Client: The target is the chemotaxis protein CheW from Alphaproteobacteria.

Target sequence: MSGAAEQIELISFEIGEQEYCIDVRSVREIRGWSPTTAMPQTPDYMLGVINLRGTVIPVLDLRCRLGLGPTEPSARHVIVVIEHDARTAGLLVDAVQETFQVDAGLLQAAPTMGGSPQDRLVDAVIPLEHRMLSRLVVGSLFPAEVLQVFEALEPA

Starting binder: GAAEDARLMLIFIKNHPKKKDILEKGGPDPRERFFEALSRAVKAMNKLPLEARQKLFKWIDEND

The predicted pose of the binder on its target:
């Protein structure tokens, strides 16, 4: 059912000079950056919210979330809309590069990137010919402080 | 052209049926698989100059 014969479908993107990827199954759409409405008392990596066809979703500055410092968003940036556990969020990235398939056996466990286990953002490294991608754990992008934002956005 | 292809694929992706429906269907699917559609959209989008890409995204959002 699973294991080394199974292909994993990934989409890669840029943040600065680094390359990351996530499981394509988490992706709902790709759109260009839109101005966000800031929310008070949210983490520094929370840019704010946007209206996605009537649904208000939070947008995360993924560079900032990774500890690489804040992005100054502009029309050149891209928002990758993801879904996890019935919650939808936007991830601001510098650019989307490509989709690809890899044999699950090629994934190498990533070292702990610091912080607690619930904050482990990268779980695997994918060595490709002349590049190396870090796979993000989509669920780890929704820590308690982000989940609290979703709770604040839920209709009564 | 590349701009038309990107437009169609990005619209298709946002309106694409649930992955479950696609993964459970055997044989040729009249609707393109989500992965293949996303792959084509990304490739078409990346062939565009940045300004054209930005206008494409703005158009899609405004015609949503």

Consultant: Every structure and every effect on binding discussed here is computed, not measured.

Client: What does the binder's glutamine 54 to glutamate do in the first round?

Consultant: Computed binding goes up sharply, making this the running best. In helix 3, both side chains rest against the target's Ala75, while binder Ser39 stops packing against target Thr99. The negative charge may suit the nearby target arginines, though no new salt bridge appears.

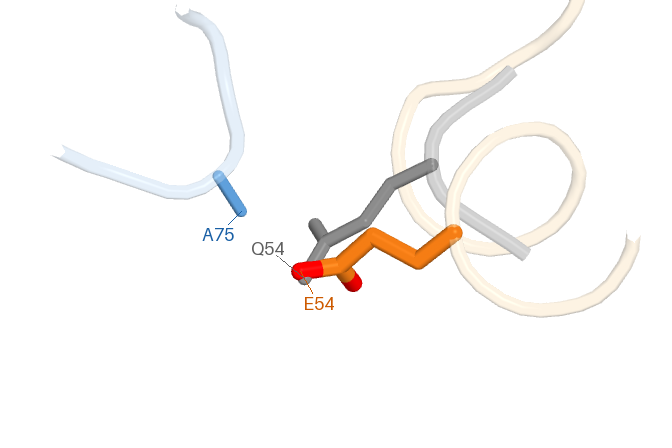
Glutamine 54 to glutamate beside target Ala75, with the old side chain gray, the new one orange and target residues blue. Here and below, any dashes link polar atoms that lie close in one sampled model; only those that persist from model to model count as bonds in the text.

Client: Building on that, what about arginine 31 to glutamate in helix 2?

Consultant: It is predicted to bind far worse and is dropped. The binder's Arg31 has no stable target contact here, and the variant cannot be placed reliably, so contacts don't explain the loss.

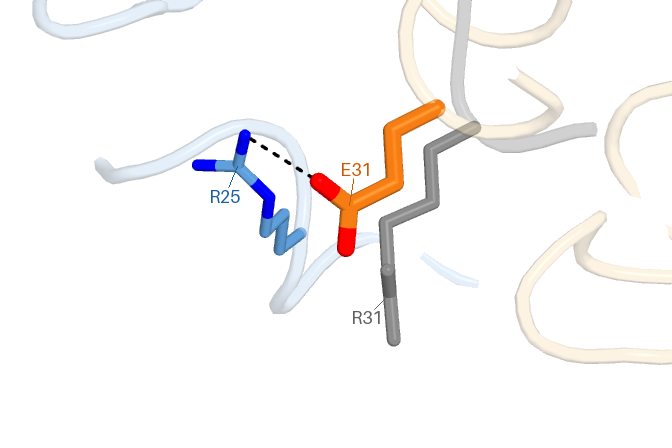
Arginine 31 to glutamate, with target Arg25.

Client: And lysine 14 to alanine in helix 1?

Consultant: Computed binding falls steeply, so lysine stays. Lys14 makes no lasting contact in the running best, whereas Ala14 hydrogen-bonds through its backbone to target Arg53. That gain leaves the decline unexplained.

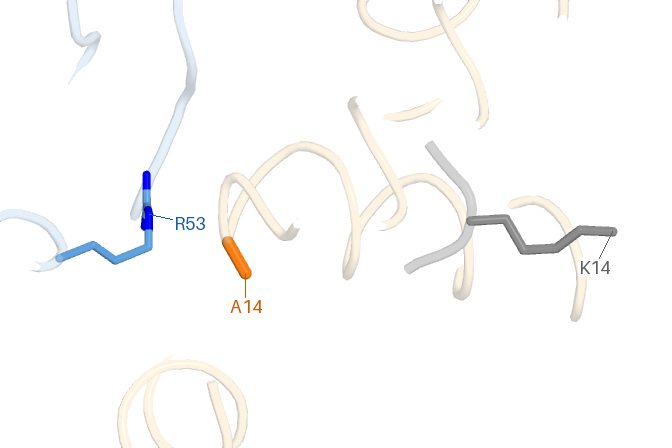
Lysine 14 to alanine near target Arg53, with the old binder laid onto the new pose.

Client: What comes of pairing proline 17 to leucine with lysine 20 to arginine?

Consultant: This helix 1 pair is predicted to bind better and joins the running best. Pro17 grazes the target's Arg28 and Glu29, while Leu17 has no steady partner. Arg20, unlike the lysine, lies against target Arg53 despite their shared charge, as flat arginine tips can. Binder His16 and Leu23 now meet target Glu29 and Arg28 respectively, and binder Asp64 nears the like-charged Glu29. Neither substitution can be credited alone.

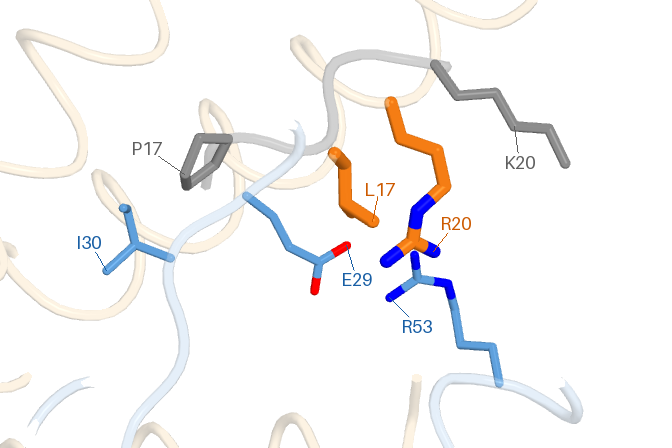
Proline 17 to leucine and lysine 20 to arginine, with target Glu29, Ile30 and Arg53.

Client: How about leucine 23 to arginine with aspartate 61 to tyrosine?

Consultant: Computed binding goes down a long way, and both are discarded. Leu23 in helix 1 leans on target Arg28, and Asp61 in helix 3 forms a salt bridge with target Arg31. The variant has no dependable pose, but charge repulsion and a lost bridge are plausible causes.

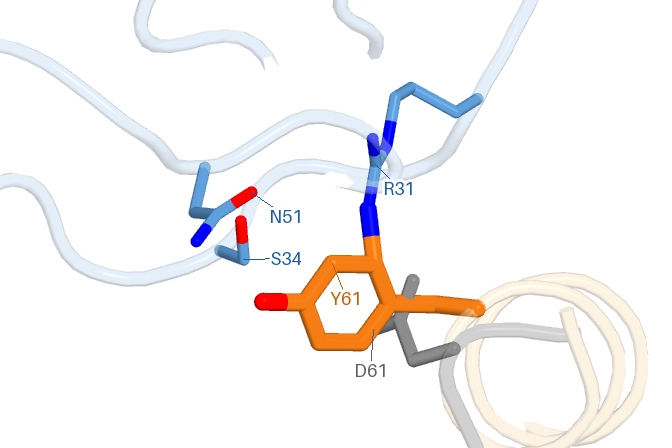
Aspartate 61 to tyrosine, with target Arg31, Ser34 and Asn51.

Client: What does phenylalanine 57 to methionine do?

Consultant: It is predicted to bind much worse, so phenylalanine remains. Both side chains reach from helix 3 to the target's strand at Arg31 and Gly32. A flat, rigid ring may cover the backbone exposed at glycine better than a flexible chain does.

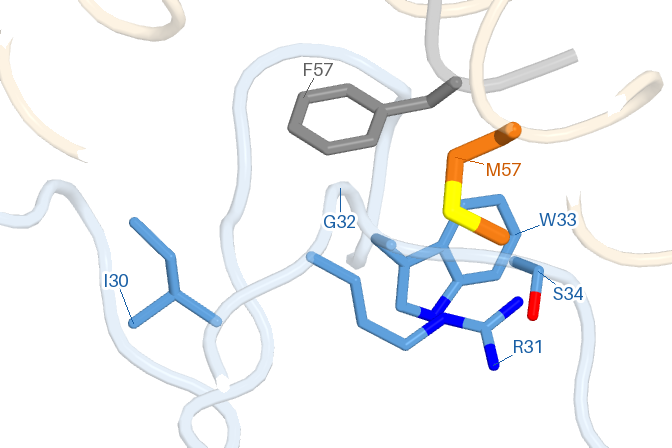
Phenylalanine 57 to methionine, with target residues Ile30 through Ser34.

Client: And leucine 38 to methionine?

Consultant: Computed binding drops heavily, and leucine is kept. Either helix 2 residue touches the target's Ile11, Val24, Val27, Ile30 and Thr99. Binder Lys19 gains a hydrogen bond to target Arg28's backbone, but binder Phe35 loses target Val24. Leucine's branched shape probably fits this largely hydrophobic patch better.

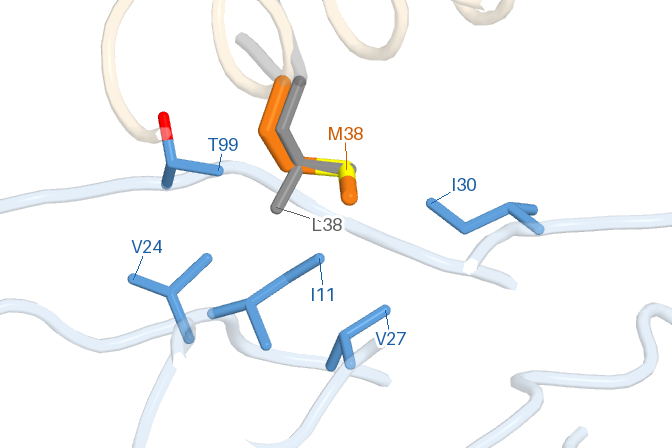
Leucine 38 to methionine among target Ile11, Val24, Val27, Ile30 and Thr99.

Client: What happens in the round with glutamate 54 to phenylalanine and phenylalanine 57 to asparagine?

Consultant: The pair is predicted to bind far worse and is set aside. Position 54 loses its contact with target Ala75. Asn57 hydrogen-bonds to target Gly32's backbone but gives up the ring's contact with target Arg31, while binder Val42 picks up target Ile30. The gains apparently cannot offset the lost packing or charge.

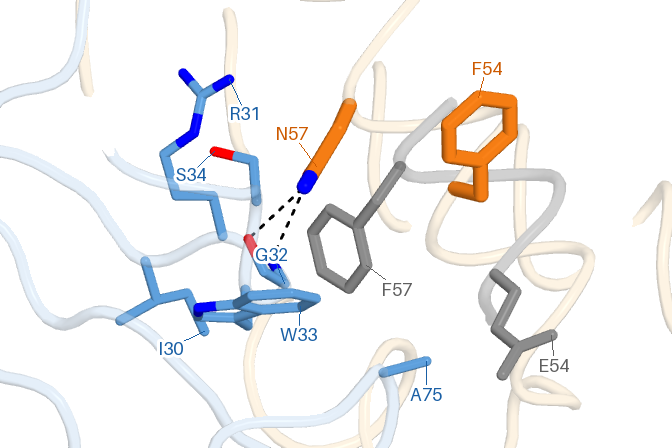
Glutamate 54 to phenylalanine and phenylalanine 57 to asparagine, with target Ile30 through Ser34 and Ala75.

Client: What about arginine 31 to glutamate together with glutamate 54 to glutamine?

Consultant: Computed binding goes down sharply, leaving the running best unchanged. By now the binder's Arg31 bridges to target Glu9 and lies against target Arg25, while Glu54 touches target Ala75. No reliable pose emerges. Glutamate at 31 might repel Glu9, and the other substitution undoes the first round.

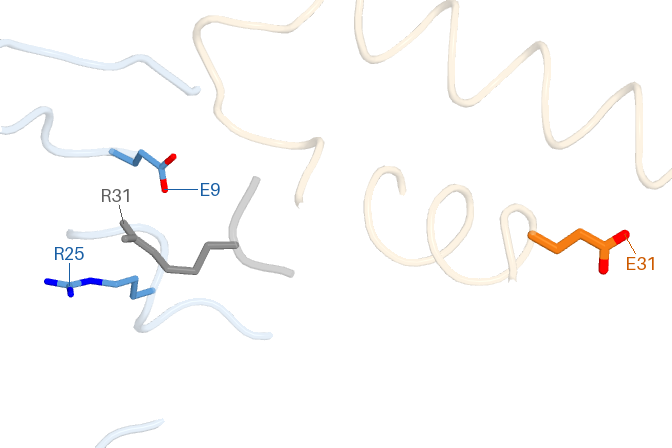
Arginine 31 to glutamate near target Glu9 and Arg25, with the variant laid onto the earlier pose.

Client: And glutamate 54 to valine with aspartate 64 to serine?

Consultant: That variant is predicted to bind much worse and is not kept. Glu54 meets target Ala75, and Asp64, at the binder's tail, forms salt bridges with the target's Arg31 and Arg53. The new arrangement is uncertain, but removing two acids likely hurts against this arginine-rich surface.

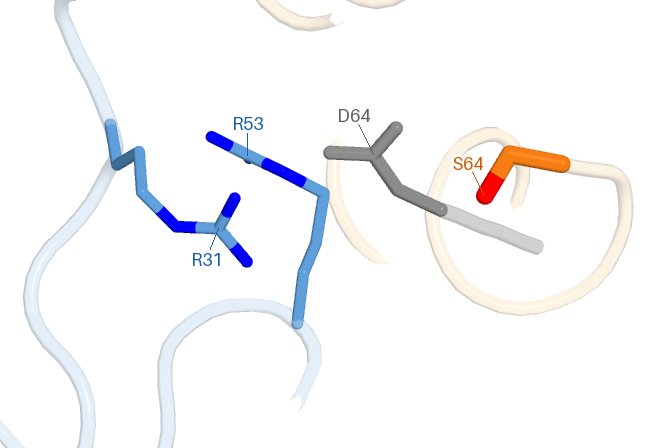
Aspartate 64 to serine near target Arg31 and Arg53, with the variant laid onto the earlier pose.

Client: How does arginine 20 to asparagine fare?

Consultant: Computed binding falls a long way, so arginine stays. The shorter Asn20 loses target Arg53, and binder Leu23 leaves target Arg28, although binder Phe57 gains target Ile30. Arginine's reach and flat tip seem to outweigh the like-charge cost.

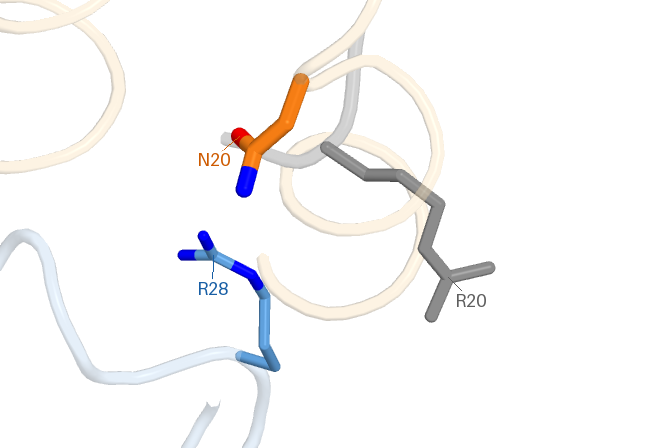
Arginine 20 to asparagine with target Arg28, the old binder laid onto the new pose.

Client: What of arginine 20 to lysine plus phenylalanine 34 to valine?

Consultant: Together they are predicted to bind far worse, and neither is retained. Arg20 contacts target Arg53, and Phe34 in helix 2 contacts target Arg28. Both substitutions remove flat packing surfaces, which may matter, but the variant has no trustworthy pose to confirm it.

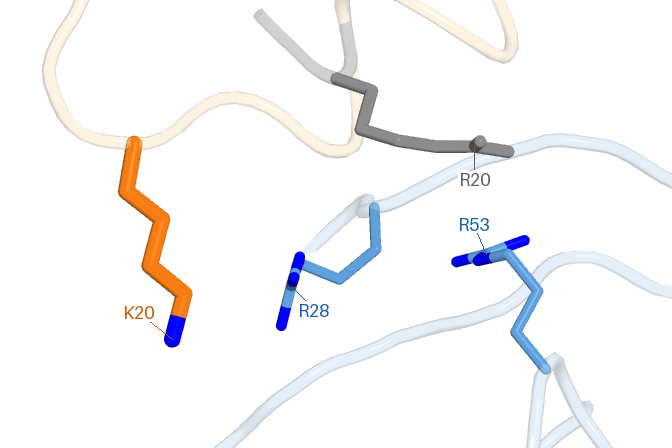
Arginine 20 to lysine near target Arg28 and Arg53, with the variant laid onto the earlier pose.

Client: And leucine 50 to phenylalanine in helix 3?

Consultant: Computed binding is essentially unchanged, and the running best keeps leucine. Leu50 rests on target Arg76, and the ring also reaches Ala75 in the same loop. There seems to be room for extra bulk but little reward.

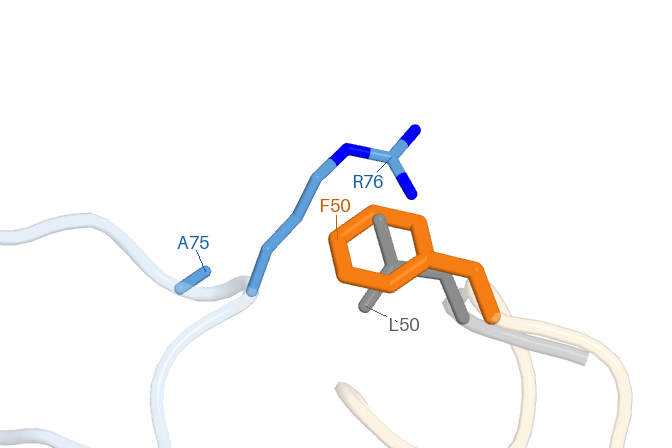
Leucine 50 to phenylalanine beside target Ala75 and Arg76.

Client: What does arginine 31 to asparagine give?

Consultant: A design predicted to bind much worse, which is dropped. The binder's Arg31 engages target Glu9 and Arg25, whereas the variant finds no convincing placement. Since a neutral replacement also suffers, losing arginine itself may be the problem.

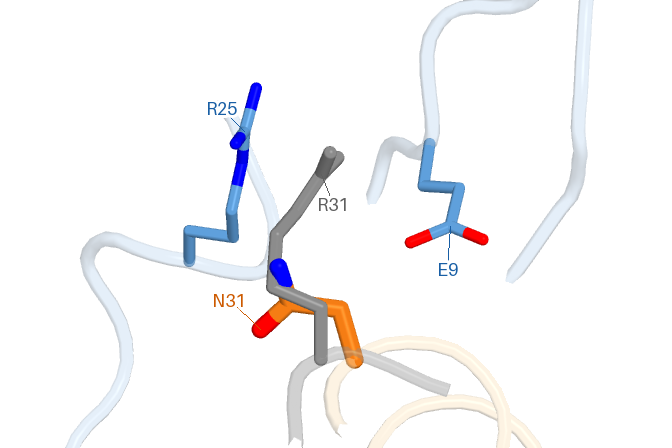
Arginine 31 to asparagine, with target Glu9 and Arg25.

Client: How about histidine 16 to aspartate with leucine 50 to proline?

Consultant: Computed binding goes down steeply, so neither is carried forward. His16 in helix 1 touches target Glu29, and Leu50 touches target Arg76. The variant's pose is unresolved; aspartate could repel Glu29, and proline could disturb helix 3.

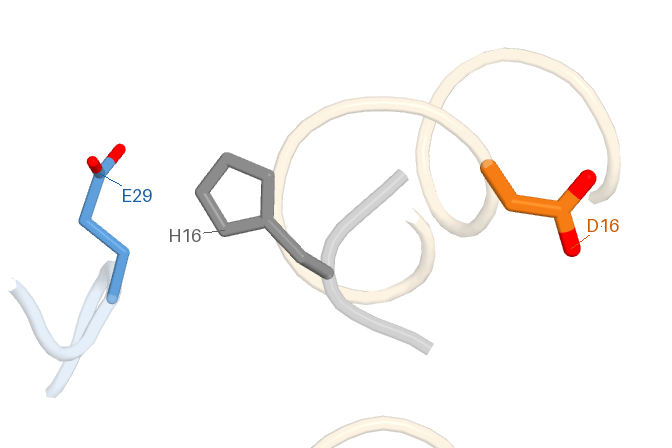
Histidine 16 to aspartate near target Glu29, with the variant laid onto the earlier pose.

Client: And lysine 19 to methionine in helix 1?

Consultant: It is predicted to bind far better and becomes the running best. Both side chains only brush the target's Arg28 and Glu29, while binder Leu50 gains target Ala75. Removing a positive charge near Arg28 may help, but the contacts hardly explain so large a gain.

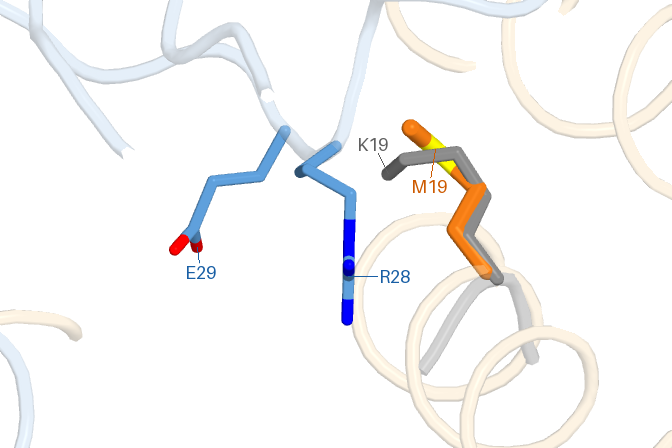
Lysine 19 to methionine beside target Arg28 and Glu29.

Client: Which design is best overall?

Consultant: The one combining glutamine 54 to glutamate, proline 17 to leucine, lysine 20 to arginine and lysine 19 to methionine. It is predicted to bind far better than the start, with a confidently modelled interface.

Its sequence: GAAEDARLMLIFIKNHLKMRDILEKGGPDPRERFFEALSRAVKAMNKLPLEAREKLFKWIDEND

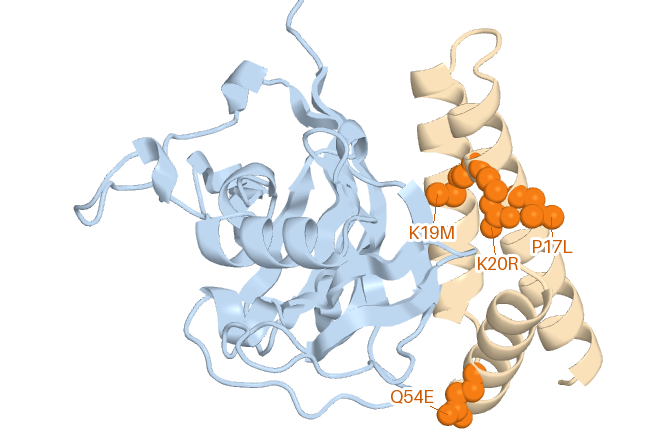
The final complex, with the target pale blue, the binder pale orange and side chains that differ from the start as orange spheres.

Client: So what does this target want from a binder?

Consultant: The predictions favor a hydrophobic helix 2 face, with Phe34, Phe35 and Leu38 around target Val24, Val42 on target Val96 and Met45 on target Ile30. Binder Ser39 and Asn46 hydrogen-bond to the target strand from Val96 to Thr99, and the binder's Arg53 to the backbone of target Ala75 and Arg76, though no round varies these three.

They also favor a ring at binder position 57, glutamate at 54, and acids at 61 and 64 facing target arginines. Arginine is preferred at 20 and 31 despite nearby positive charges, methionine beats lysine at 19, and 50 accepts leucine or phenylalanine. They argue against shortening those arginines, stripping the acids, or putting methionine at 38 or 57, even when it touches the same target residues.